User: The target is a WYL domain-containing protein from Sphingomonadaceae.

Target sequence: MPAVSQSYLALALALESRTPLRCRYGGHERVICPIILGHRGGEEMALVYQVAGDTSGGPLAEPQWKCLRVSQVRDLALADAAWVSGRAHTQLQHCVATVDYDVDPASRYAPRRSLGDLRDAG

Starting binder: MDEEEKLDILIFQLLIKQLQRAAERLNPEDYERILKIVKRKIRRFERVLRRFARRGGNHETLEEYYNLMRRLKREAAVLRRAIRAR

All structures and outcomes here are computed predictions, unconfirmed by experiment.

State whether the binder mutant E3R+I11M+L14E+Q18H is predicted to be favourable for binding. E3 sits near the target's like-charged D75, I11 and L14 cover target A10 and its neighbours, and Q18 hydrogen-bonds to target L13 and E16.

Advisor: Strongly unfavourable, by prediction. No reliable binding pose emerges. Burying a glutamate at position 14 is a plausible cause, though the four swaps cannot be separated.

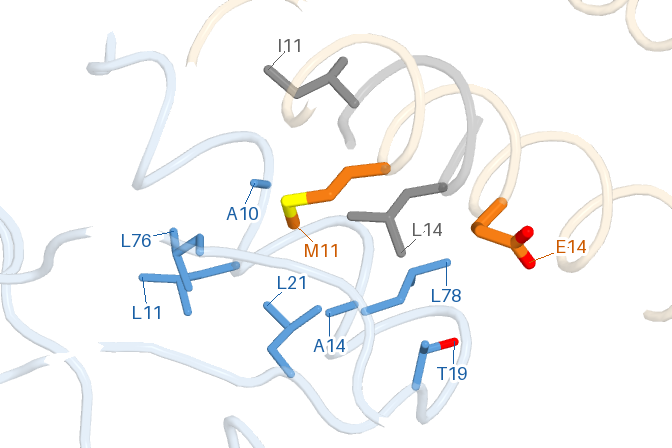
I11M and L14E overlaid on the starting pose near target A10, A14 and T19, with old side chains gray, new ones orange and target residues blue. Throughout, dashed lines are the polar contacts of just the one model drawn; a bond that most other predictions lack is treated as absent in the text.

User: How does L10R+L14M compare in modelled affinity with the baseline, the best design so far? L10 rests on target L21, L76, A77 and L78, and L14 on target A10, L13, A14 and T19.

Advisor: Its predicted affinity falls far short, and its placement is uncertain. Arginine probably suits that nonpolar patch poorly, although the methionine may contribute.

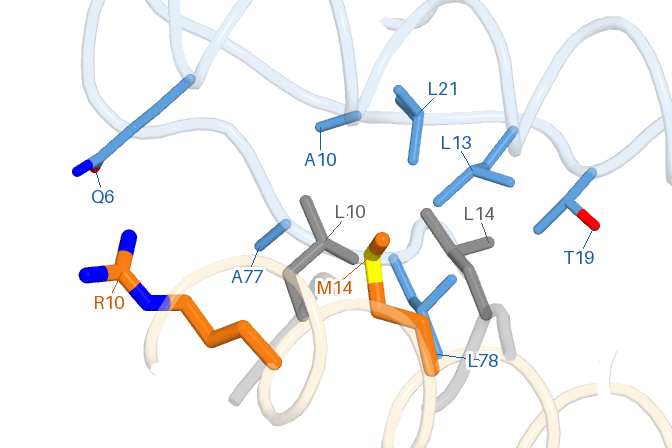
L10R and L14M beside target A10, L13, L21 and L78.

User: Which is predicted to bind more tightly, I11Y+L15F+K17L+R33L or the baseline? I11 touches target Q6, L9 and A10, L15 target L13, and K17 target T19, while R33 salt-bridges to target E16.

Advisor: The baseline is expected to. The binder shifts: Y11 meets target L13, F15 grazes target L118, L17 moves to target L78, and L33 has no stable partner. Hydrogen bonds to target Q6 and L118 disappear. The aromatic rings may be too bulky for the original fit.

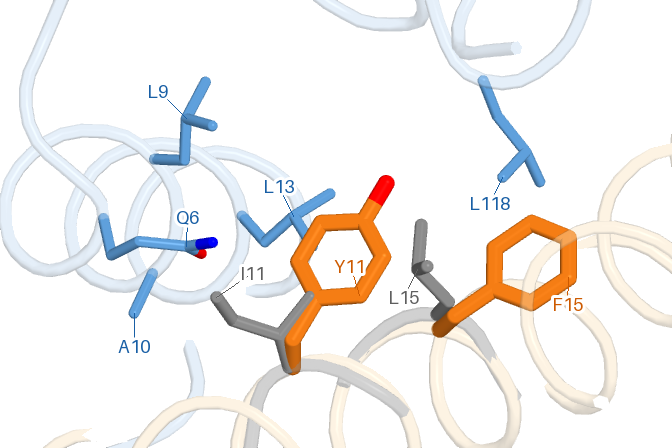
I11Y and L15F with target L9, L13 and L118.

User: Is D2S favourable or unfavourable? D2 lies in a binder loop without lasting target contact.

Advisor: Neither; it is predicted to be neutral. Serine also stays free of the target, which probably explains why, although binder R33 now touches target G116.

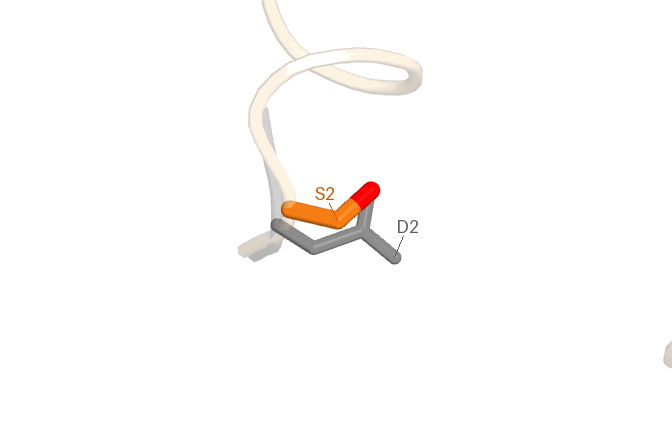
D2S, with no target residue close enough to draw.

User: How does Q13D+Q18R measure up? In the binder's first helix, Q13 touches target L78, and Q18 hydrogen-bonds to target E16 and the L13 backbone.

Advisor: It closely matches the baseline in modelled affinity and is not kept. D13 still touches target L78, and the new arginine salt-bridges to target E16, perhaps just offsetting the lost hydrogen bonds.

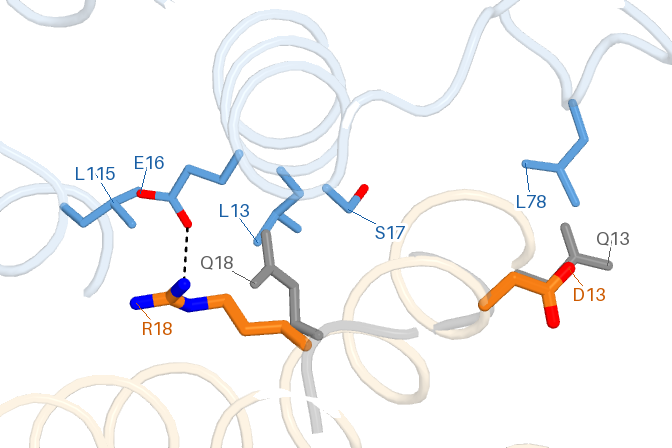
Q13D and Q18R near target L13, E16 and L78.

User: Compare L7M+Q18L with the baseline: which is expected to bind more tightly? L7 lies against target Q6, S7 and L76, and Q18 makes those same hydrogen bonds.

Advisor: The mutant, by prediction, and it becomes the baseline. M7 retains only target Q6, while L18 settles against target E16, S17 and L115. Binder L14 also reaches target L21 and L78. Nonpolar packing may outweigh the hydrogen bonds, but neither swap is tested alone.

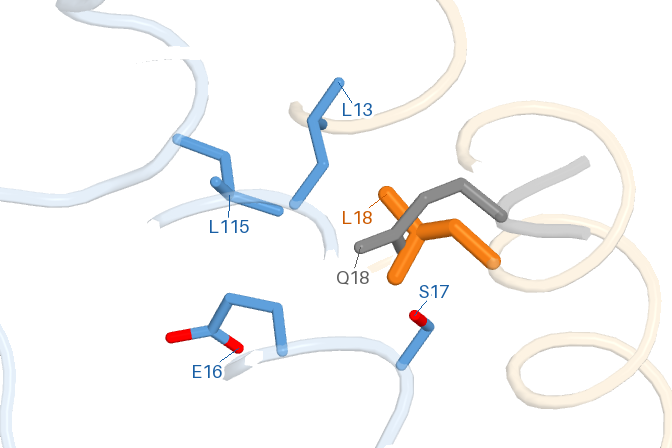
Q18L among target L13, E16, S17 and L115.

User: State whether L14E+L15D+L18N+R40G is expected to favour binding. The three leucines cover the surface around target L13 and S17, and R40 hydrogen-bonds to the backbone of target L118.

Advisor: It is predicted to be very unfavourable, with no dependable pose. Polar replacements likely spoil the first helix's hydrophobic face, and glycine may loosen the second helix.

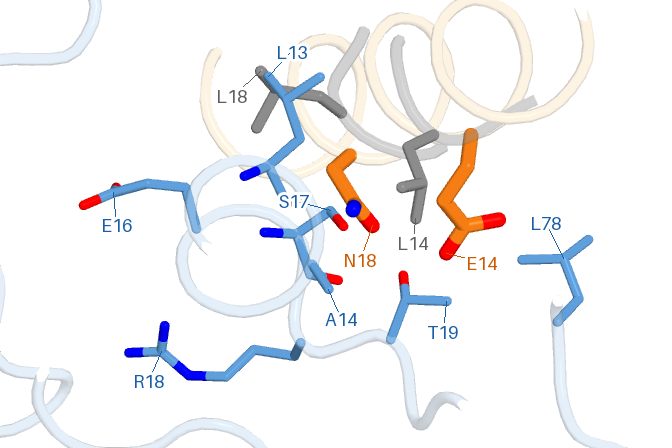
L14E and L18N overlaid on the baseline pose near target L13, A14 and S17.

User: How does L18M+K36N compare in computed affinity? L18 contacts target E16, S17 and L115, while K36 skims target G116.

Advisor: It falls short of the baseline in the prediction. M18 touches target L13 and E16 but misses S17 and L115, and N36 has no regular contact. Binder K41 also loses its salt bridge to target D120. Leucine's branched shape may fit better, though either swap could be responsible.

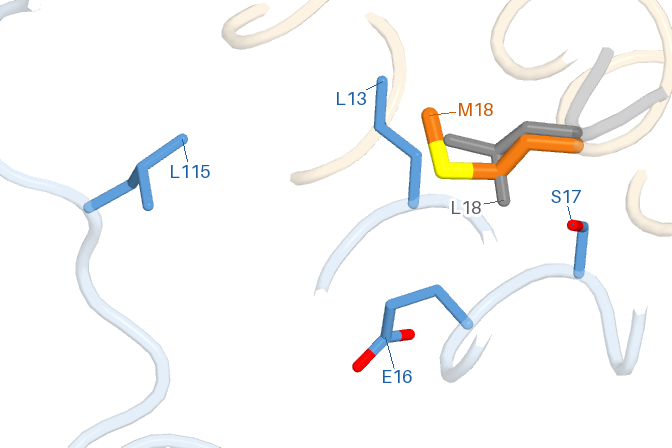
L18M beside target L13, E16, S17 and L115.

User: Which is predicted to hold the target more tightly, K41R or the baseline? K41, in the second helix, pairs with target D120.

Advisor: Neither; they are computed to be about equal, so lysine stays. Arginine keeps the salt bridge, hydrogen-bonds to target Q6 and touches target L9. The contacts don't explain why this brings no gain.

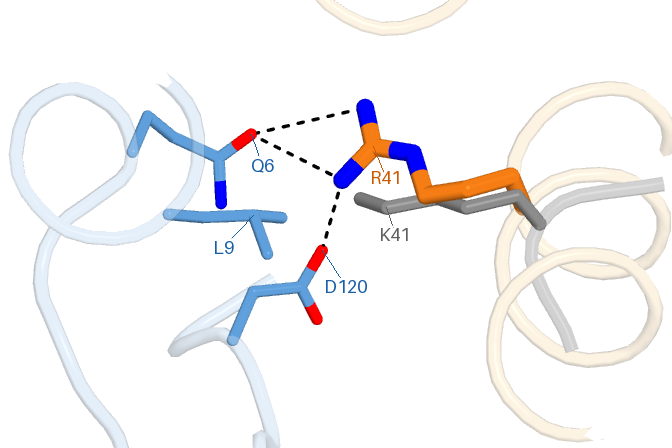
K41R with target Q6, L9 and D120.

User: Is E3K+M7K+L14Q+I34M favourable? E3 is near target D75, M7 touches target Q6, L14 sits between target L13 and L78, and I34 has no consistent partner.

Advisor: Highly unfavourable, as modelled. The binder cannot be placed reliably. Extra positive charge together with a polar residue at 14 may disrupt the first helix's fit, but no swap can be singled out.

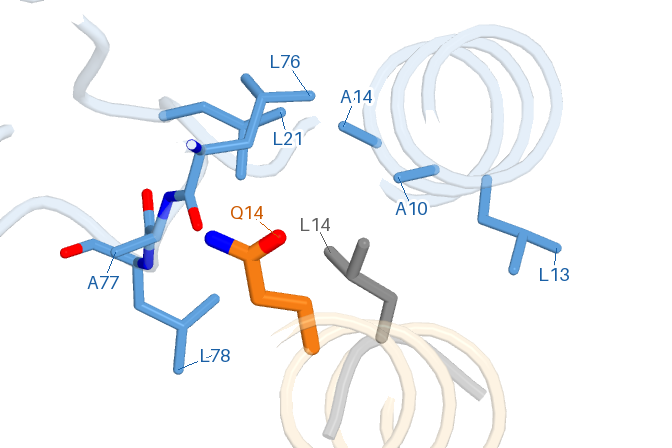
L14Q overlaid on the baseline pose near target A10, L13, L21 and L78.

User: Where does I11D+R33Y stand against the baseline? I11 leans on target L9, and R33 on target S114.

Advisor: Below it in predicted affinity. The binder adopts a different pose, with D11 just brushing target Q6 and Y33 against target L115. Losing the nonpolar contact at 11 may unseat the first helix.

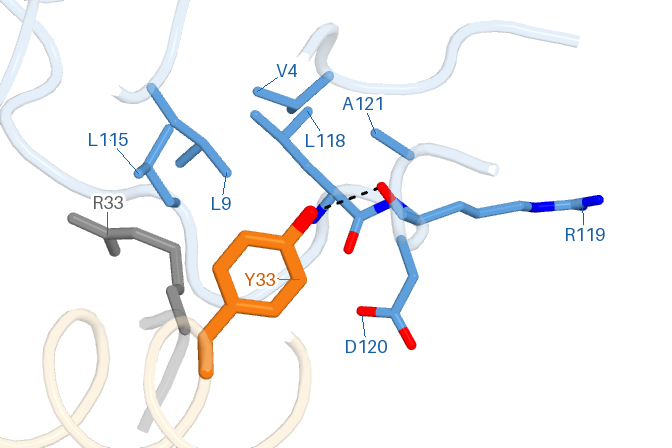
R33Y near target L115 and L118, with the old binder overlaid on the new pose.

User: Compare M7Q with the baseline for expected tightness of binding. M7 touches target Q6.

Advisor: They look equivalent in the prediction, and methionine stays. Glutamine only grazes target Q6 and S7, while binder I11 gains target A10 and L13. Methionine itself seems to contribute little here.

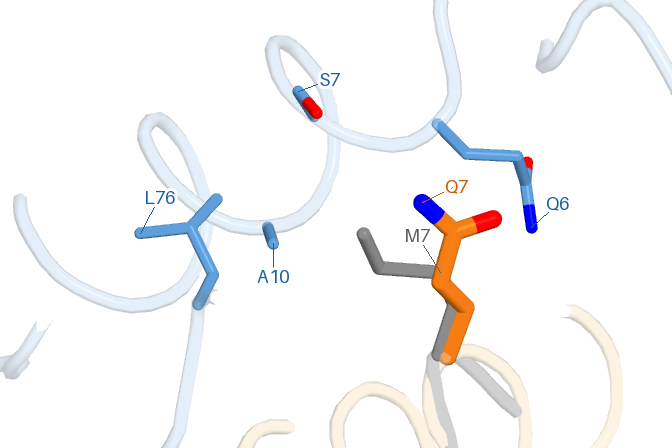
M7Q near target Q6, S7, A10 and L76.

User: State whether R33I is favourable or unfavourable. R33, in the second helix, rests on target S114.

Advisor: Favourable, by prediction, and it joins the baseline. I33 meets target L115, as do binder D30 and I34, while binder I37 gains target L118. A compact hydrophobic side chain probably seats this helix better on those leucines, despite the loss of binder R40's hydrogen bond and K41's salt bridge.

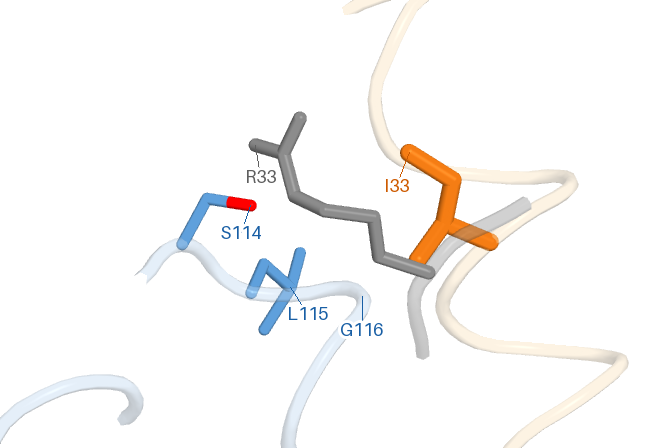
R33I beside target S114, L115 and G116.

User: How does R21Y+D30Q compare in modelled affinity? Binder R21 touches target S17 and the like-charged R18, and D30 touches target L115.

Advisor: It is predicted to outperform the baseline, and both swaps carry forward. Tyrosine keeps both contacts and hydrogen-bonds to target R18, while Q30 makes no lasting contact. Relief of charge repulsion is a likely reason, though the tyrosine is not tested alone.

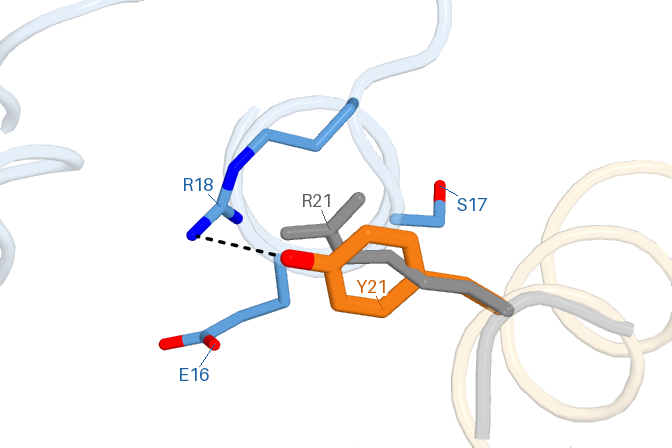
R21Y with target E16, S17 and R18.

User: Which is predicted to bind more tightly, F12L+R25K+I37V+R40E or the baseline? F12 and R25 lack stable target contacts. I37 touches target L115, L118 and R119, and R40 lies against target R119 while pairing with target D120.

Advisor: The mutant is expected to, and it becomes the baseline. L12 and K25 remain unengaged, V37 touches target G116, L118 and R119, and E40 lies against target R119. Reversing the charge may suit that arginine, but it also puts like charges together at target D120, so the contacts only partly explain the gain.

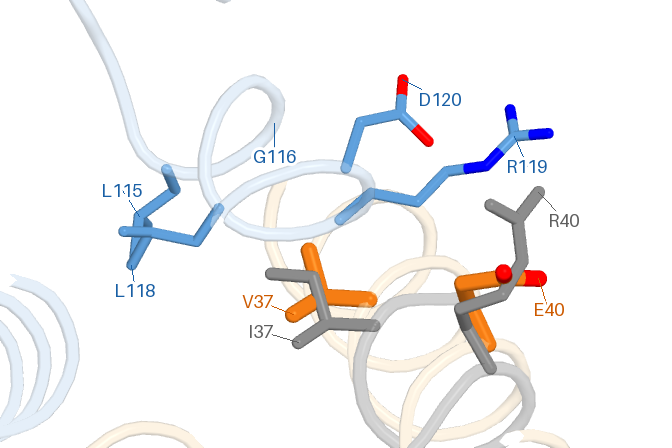
I37V and R40E near target G116, L118, R119 and D120.

User: Is M7H+L18H expected to favour binding? M7 now touches target Q6 and S7, and L18 target E16, S17 and L115.

Advisor: No, the prediction is unfavourable. H7 keeps only target Q6, while H18 keeps all three neighbours. A polar ring may match them less well than leucine does, though the swap at 7 could also matter.

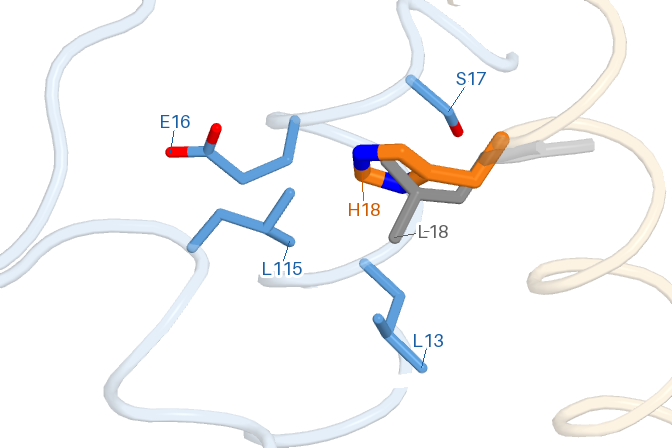
L18H among target L13, E16, S17 and L115.

User: How does L26G+K36E+R44K+L72V compare? K36 brushes target R119, and R44 target Q6 and G122. L26, in a loop, and L72, in the third helix, have no regular target partners.

Advisor: It closely matches the baseline in computed affinity and is not adopted. E36 rests on target R119, K44 skims target R119, D120 and G122, and the other two stay unengaged. These positions seem peripheral.

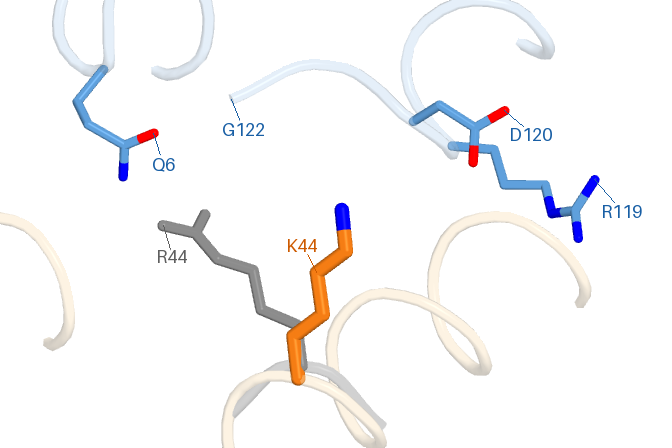
R44K near target Q6, R119, D120 and G122.

User: Which is expected to bind more tightly, L14T or the baseline? L14 contacts target A10, L13, A14, T19, L21 and L78.

Advisor: Neither; they are predicted to be about equal, and leucine stays. Threonine keeps only target L13, while binder L10 gains target A10, perhaps compensating. Leucine thus seems dispensable here, so its loss alone may not explain the earlier setbacks.

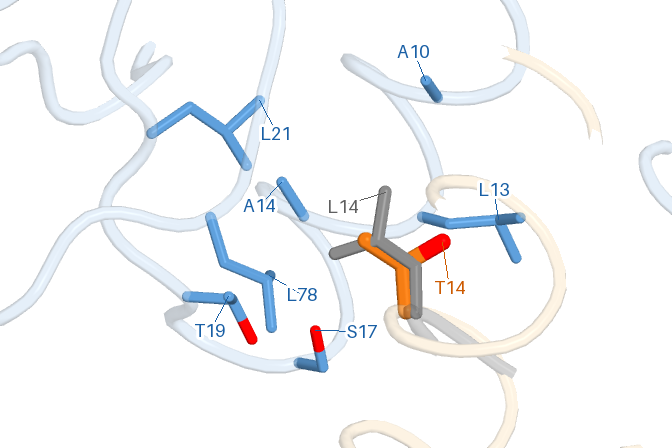
L14T beside target A10, L13, A14 and L78.

User: Which design is best overall?

Advisor: The one carrying L7M+F12L+Q18L+R21Y+R25K+D30Q+R33I+I37V+R40E. It is predicted to bind far better than the start, with a confidently modelled interface.

Final binder: MDEEEKMDILILQLLIKLLQYAAEKLNPEQYEIILKVVKEKIRRFERVLRRFARRGGNHETLEEYYNLMRRLKREAAVLRRAIRAR

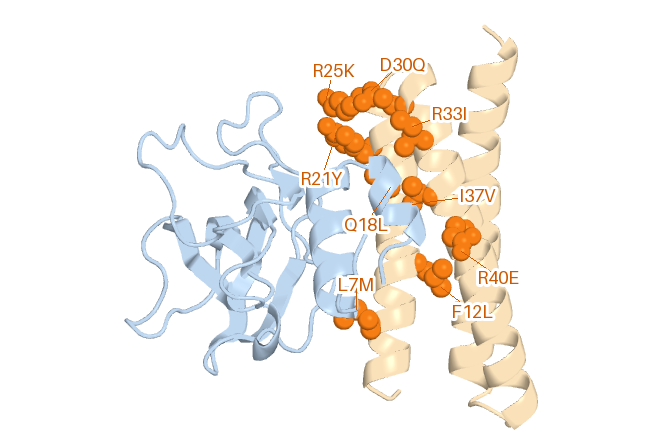
The final complex, with the target pale blue, the binder pale orange and side chains that differ from the start as orange spheres.

User: What does this target want from a binder?

Advisor: The predictions favour two helices with largely nonpolar faces. On the first, binder L10, I11, L14 and L15 cover the patch around target L9, L13, L21 and L78. Leucine at 18 reaches target L115, and tyrosine at 21 lies against target R18, though both arrive alongside other swaps.

On the second, isoleucine at 33 is the one gain traced to a single swap. With binder I34 and V37, it covers target L115 and L118. Glutamate at 40 can sit beside target R119, and either lysine or arginine serves at 41.

Position 7 tolerates glutamine, and 14 tolerates threonine. The combined mutants argue against charges at 10, 11, 14 and 15, bulky rings at 11 and 15, and replacing the leucine at 18 with histidine, asparagine or methionine.